Researcher: A lysine on one strand of our target, a Peptidase C39-like domain-containing protein, forms its only salt bridge with the starting nanobody.

Target: MFAKATILISALLSATLAYPLFKQCDSAWGNNQLGTSSVTICKAGCLMSSMSMIINDCHKTIDGKASNPGTLNAWLRGHGGYVSGDLFVWGSVAPFGLSFVGFSSNDADIKNHFNQGHAVILNVNKGGHYVLMTGHSSSGYNAEVVKAGIYKRPAGCSSVLATVQSEAFLE

Starting nanobody: QVQLVESGGGLVQSGDSLRLSCTASGRISSFQQVGWYRQAPGKRRELVADIFVDGNTLYADSVKGRFTISRDNTKDTVYLQMNSLKPEDTAVYYCNAGTSGRPRQYWGKGTQVTVSS

Co-folded model of the target and the binder:
């Protein structure tokens, strides 16, 4: 809702990525073993679960099925997606058209990659947690973000950013 | 459970080098990343450098070209080589390690680095 002073509000809508929401602890996959380790997707699968949302949004299937934490976890086990049991290999998802760009700890650089339409997975400081970036604000957000892993996405993903100023947020 | 012990801090002159070590009580290869943070008095704790399990590294802009992070899995140790030190590098340096999916991170107690002009 808003006026021309709110043209930035339309940027709000066009600057958000509307990824499918997969709960890490969903009963459909939450109790599955993460990789080959002794822990479950529910307990330790936040990075992998974020990744499964990006793959789903880009309409890439995993062995003929929709991407979700369960299907991606199983695929990663057989395709070099983990080391040391459950440690995600950032480049392993290249077969789904996701090119790992690298990491950044610079807030302006992270926002710039996001505004280019790259998929951004944030590492937030307060809990050692990985979350999928769906937008950003002009204030306050940077205090929570330690670093990010960045992927160029293939063509055809549902979530698309416009070139206007972003107002969408991870709170 | 896992303990991280930093060493190698001290008082040095501007332009000097120091090498910090972070030794884990468990296998360093069991972590998604191991890295260094620093906190100067009155400032927020900030990332300095990370090394990831797959060999990727990340450096804060303020230390790029001067600091180098490396890992020796046989000694369960991560190193931070700090060259061309400046007074603004003065801080307590903390080792940190985390897993790919766990919300918890492990922190060392820190080692003081003081760079006098």
């Amino acid at each position: 809702m808003f006026a021309k002073a709110t043209i930035l509000i339309s940027a709000l809508l066009s600057a958000t990525l509307a990824y499918p929401l997969f709960k890490q602890c969903d009963s459909a996959w939450g109790n599955n073993q993460l990789g080959t380790s002794s822990v479950t997707i529910c307990k330790a699968g936040c990075l992998m679960s974020s990744m499964s949302m990006i793959i789903n949004d880009c309409h890439k299937t995993i062995d003929g099925k929709a991407s979700n934490p369960g299907t991606l976890n199983a695929w990663l086990r057989g395709h070099g997606g983990y080391v040391s049991g459950d440690l995600f290999v950032w480049g392993s998802v290249a077969p789904f058209g996701l090119s790992f760009v690298g990491f950044s700890s610079n807030d302006a650089d992270i926002k710039n990659h996001f505004n280019q339409g790259h998929a951004v997975i944030l590492n937030v400081n307060k809990g050692g947690h990985y979350v999928l970036m769906t937008g950003h604000s002009s204030s306050g957000y940077n205090a929570e973000v330690v670093k990010a892993g960045i992927y160029k996405r293939p063509a055809g993903c549902s979530s698309v950013l416009a070139t206007v100023q972003s107002e969408a947020f991870l709170e | 459970q896992v303990q991280l012990v930093e060493s190698g801090g001290g008082l040095v002159q501007s332009g000097d080098s120091l090498r910090l070590s972070c030794t884990a009580s468990g296998r360093i290869s069991s972590f998604q990343q191991v890295g260094w943070y620093r906190q100067a008095p009155g400032k927020r704790r900030e990332l300095v450098a990370d090394i990831f399990v797959d060999g990727n590294t990340l450096y804060a802009d303020s230390v790029k070209g001067r600091f180098t992070i490396s890992r020796d899995n046989t000694k369960d140790t991560v190193y931070l080589q700090m060259n061309s030190l400046k007074p603004e590098d003065t801080a307590v340096y903390y080792c940190n390690a985390g897993t790919s999916g766990r919300p918890r991170q492990y922190w060392g107690k820190g080692t003081q680095v003081t760079v006098s002009s």

Modeller: The structures and the direction of every binding change are computational predictions, unconfirmed by experiment. Numbering runs sequentially along each chain, without an antibody scheme. Each candidate is compared with the working design, initially this nanobody.

Researcher: In the binder's CDR2, N56 rests against target F103. What does N56S do?

Modeller: It is predicted to diminish binding sharply. No reliable pose emerges, so new contacts are unknown, but serine may be too short to reach the ring.

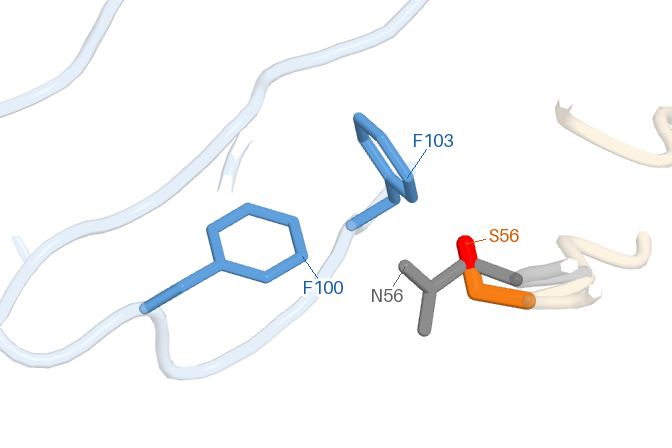
N56S near target F100 and F103, with the old side chain gray, the new one orange and target residues blue. These views use one predicted model apiece and draw its polar contacts as dashes; only those that persist from model to model count as bonds in the text.

Researcher: S100 in CDR3 hydrogen-bonds to the backbone of target D86 and contacts target L87. How about S100Y?

Modeller: That candidate ranks far lower and cannot be placed with confidence. A bulky ring probably crowds this spot.

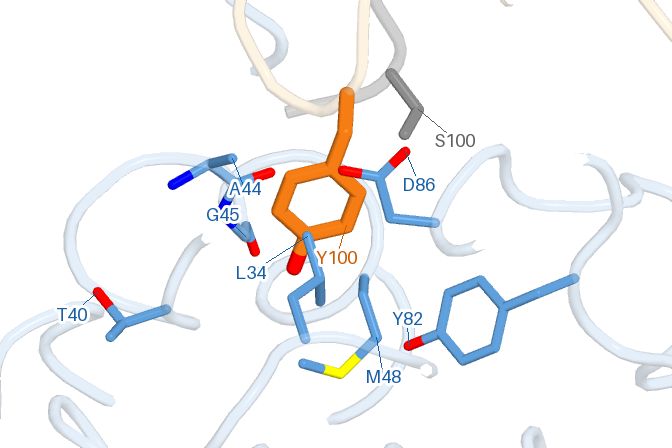
S100Y, overlaid on the earlier pose, with target L34, T40, A44, G45, M48, Y82 and D86.

Researcher: And F31V in CDR1, where the phenylalanine only grazes target L87?

Modeller: Predicted binding diminishes greatly, leaving no dependable pose. So faint a contact doesn't explain that; perhaps F31 supports its own loop.

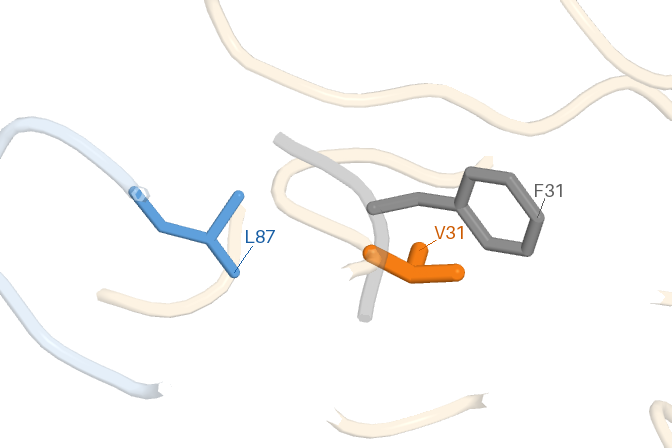
F31V beside target L87.

Researcher: L58 in CDR2 lies across target F103, S104, S105 and K147. What happens with L58V?

Modeller: It ranks far lower, and the complex is uncertain. Valine stays hydrophobic but likely cannot span that patch.

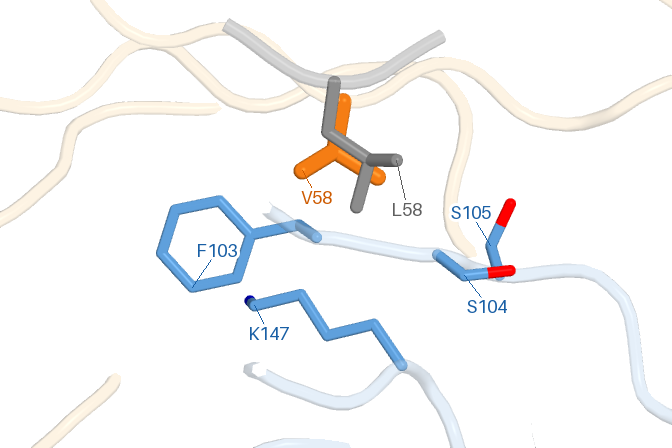
L58V with target F103, S104, S105 and K147.

Researcher: Q32M changes a CDR1 glutamine that touches target L87 and hydrogen-bonds to the backbone of target F88. The result?

Modeller: The mutation is predicted to diminish binding. There is no trustworthy pose, but methionine, though similar in length, lacks the amide that presumably secures that bond.

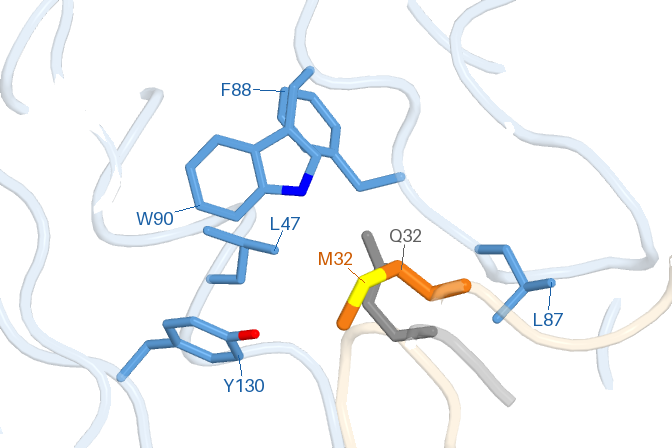
Q32M among target L47, L87, F88, W90 and Y130.

Researcher: F52 in CDR2 sits against target F103 and K147. What about F52L?

Modeller: It ranks lower, with its placement unresolved. A flat ring may fit between those side chains better than a branched leucine.

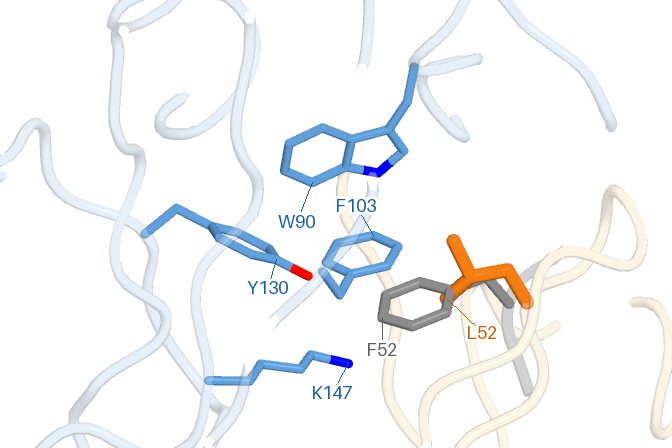
F52L with target W90, F103, Y130 and K147.

Researcher: D54, also in CDR2, just brushes target V89 and W90. How does D54T fare?

Modeller: It ranks far lower and yields no convincing pose. Aspartate's marginal contacts don't account for the drop.

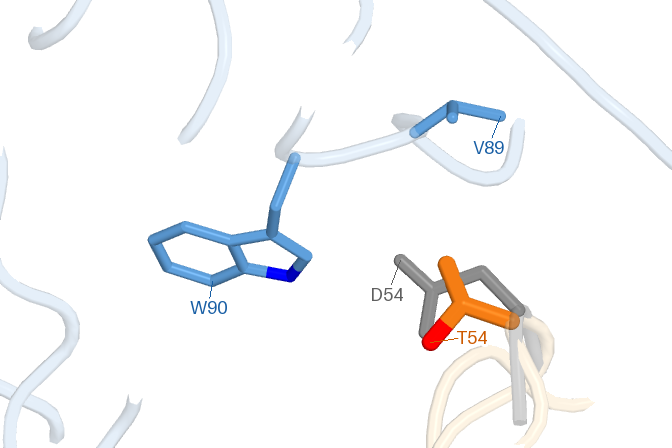
D54T, overlaid on the earlier pose, beside target V89 and W90.

Researcher: And D54Y, putting a ring by those same residues?

Modeller: This too is predicted to diminish binding greatly, without a clear pose. Since both small and large neutral replacements suffer, aspartate's charge or its influence on the CDR2 turn may matter.

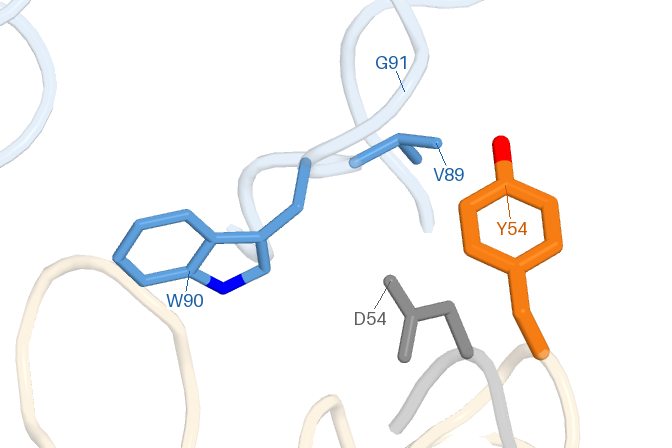
D54Y near target V89, W90 and G91.

Researcher: Back at binder L58, over target F103 to S105 and K147, what does L58T give?

Modeller: A lower rank and another unsettled complex. Threonine, like valine, is short and branches near the backbone, so both results suggest leucine's reach is useful.

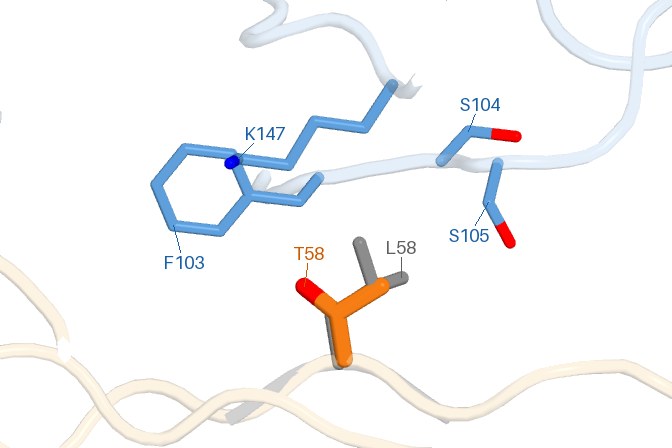
L58T with target F103, S104, S105 and K147.

Researcher: The working design is still the original, with S100 meeting target D86 and L87. What about S100D?

Modeller: It is predicted to boost binding strongly and enters the working design. D100 keeps the L87 contact and hydrogen-bonds to the backbone of target F88 instead. Binder L47 gains contact with target K147, and binder R104 with target G127. A compact carboxylate accepts hydrogen bonds well from backbone amides, which likely suits this target loop.

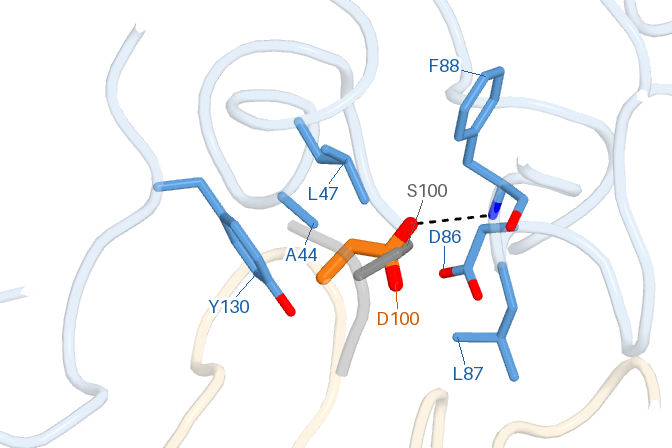
S100D among target A44, L47, D86, L87, F88 and Y130.

Researcher: D50 in CDR2 makes the salt bridge to target K147. What follows from D50Y?

Modeller: The candidate ranks far lower. Tyrosine touches K147 but cannot pair with its charge. Binder Y37 and L47 lose target V146, and that leucine also loses K147, although binder D100 gains target Y130. The missing charge and disturbed framework packing probably both contribute.

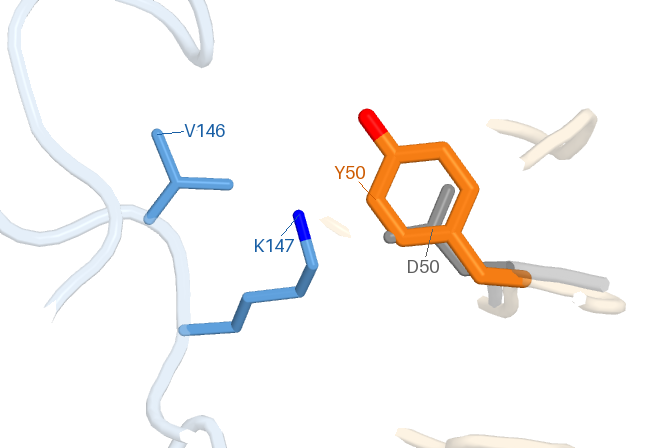
D50Y beside target V146 and K147.

Researcher: G101 in CDR3 now only skims target K43 and A44. Does G101H change anything?

Modeller: Predicted binding is essentially unchanged, so glycine stays. Histidine settles against A44 while binder R104 loses target G127, possibly an even trade.

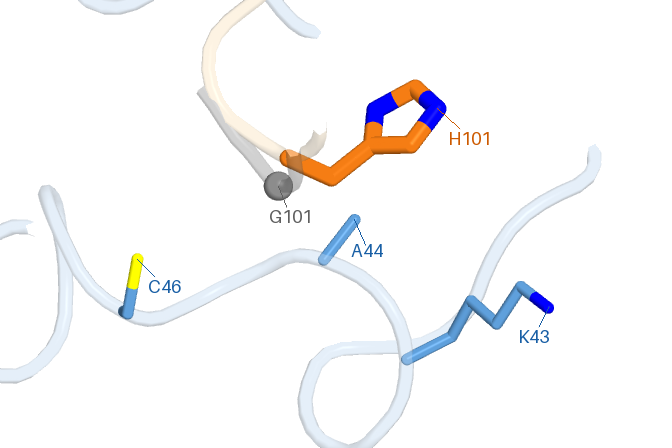
G101H near target K43, A44 and C46.

Researcher: Binder D100 contacts target L87 and bonds to the backbone of target F88. How does D100Q compare?

Modeller: It ranks far lower. The pose shifts, with glutamine bonding to the backbones of target L47, M48 and D86 and leaning on that L47. Binder Q32, Q33 and D50 gain contacts, but binder P103 loses target G128 and Y130, and binder R104 loses target G127. The longer, neutral side chain seems to displace CDR3, so extra hydrogen bonds need not help.

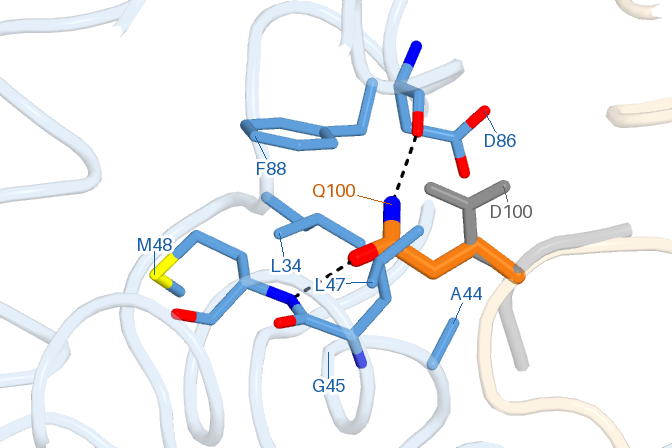
D100Q among target L34, A44, G45, L47, M48, D86 and F88.

Researcher: V53 in CDR2 nestles against target V83 and L87. And V53I?

Modeller: It ranks about level, and valine is kept. Isoleucine touches the same residues, so its extra carbon apparently adds little.

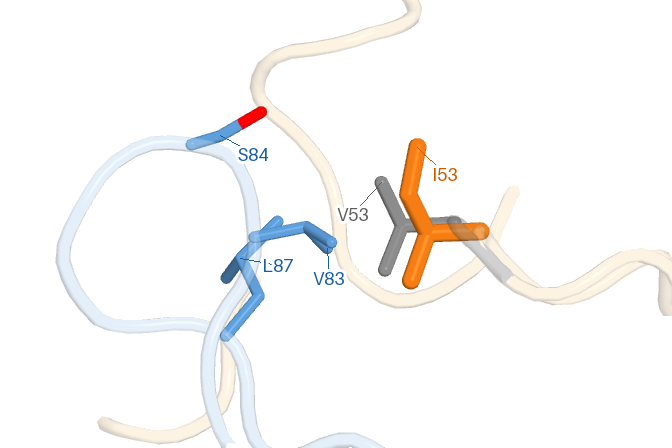
V53I with target V83, S84 and L87.

Researcher: What about D50E, at the binder's salt bridge to target K147?

Modeller: That mutation is predicted to boost binding and joins S100D in the working design. Glutamate keeps the bridge and also lies against the lysine. Binder R44 gains a salt bridge to target E144, while binder L47 loses target V146 and K147. Given the tyrosine result, added reach seems useful provided the charge remains.

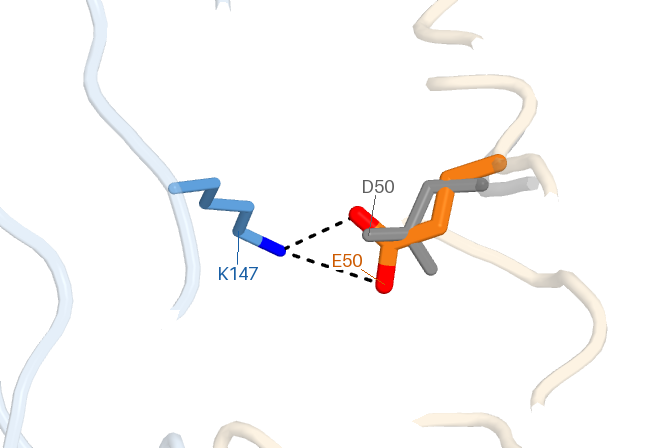
D50E beside target K147.

Researcher: In this D50E/S100D design, binder G101 lightly touches target A44. What does G101H do here?

Modeller: It ranks higher and is kept. Histidine rests on A44 and hydrogen-bonds to the backbone of target K43. Binder D100 gains target L47, binder P103 gains target N123, and binder R104 trades target G127 for a bond to the backbone of target V124. The same mutation is neutral without D50E, so glutamate may seat the binder in a way that lets histidine engage.

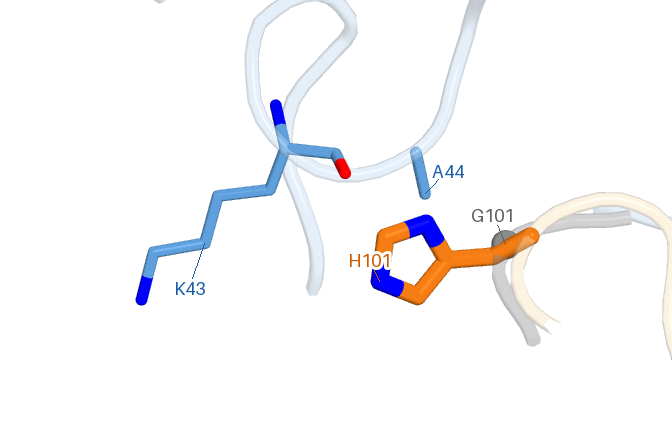
G101H with target K43 and A44.

Researcher: Which design is best overall?

Modeller: D50E/S100D/G101H, which ranks far higher than the start and has a confidently predicted interface.

Final nanobody: QVQLVESGGGLVQSGDSLRLSCTASGRISSFQQVGWYRQAPGKRRELVAEIFVDGNTLYADSVKGRFTISRDNTKDTVYLQMNSLKPEDTAVYYCNAGTDHRPRQYWGKGTQVTVSS

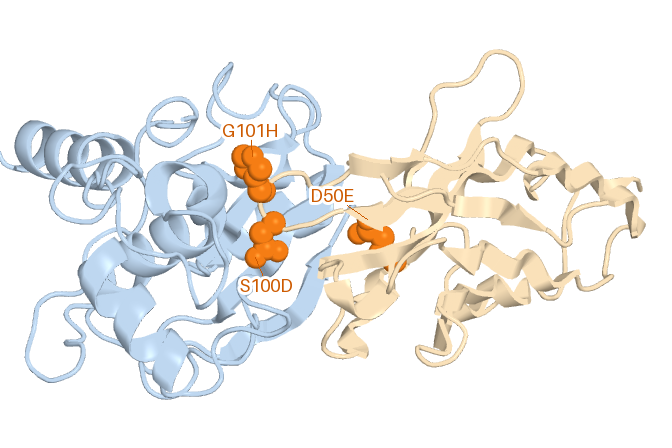
The whole final complex, with the target pale blue, the binder pale orange and the D50E/S100D/G101H side chains as orange spheres.

Researcher: So what does this target want from a binder?

Modeller: The predictions favor two acids of different lengths: a short aspartate at binder position 100 for the backbone of target F88, and a longer glutamate at 50 for target K147. With both present, they favor histidine at 101 against target K43 and A44.

Around target F103, they favor keeping the binder's aromatic F52, amide-bearing N56 and long hydrophobic L58. Binder Q32 is preferred too, probably for its backbone bond, as are F31 and D54 despite their scant contacts. Position 53 accepts valine or isoleucine. The predictions argue against shortening 56 or 58, putting tyrosine or glutamine at 100, trading the acid at 50 for a ring, and assuming that a residue with little contact is free to change.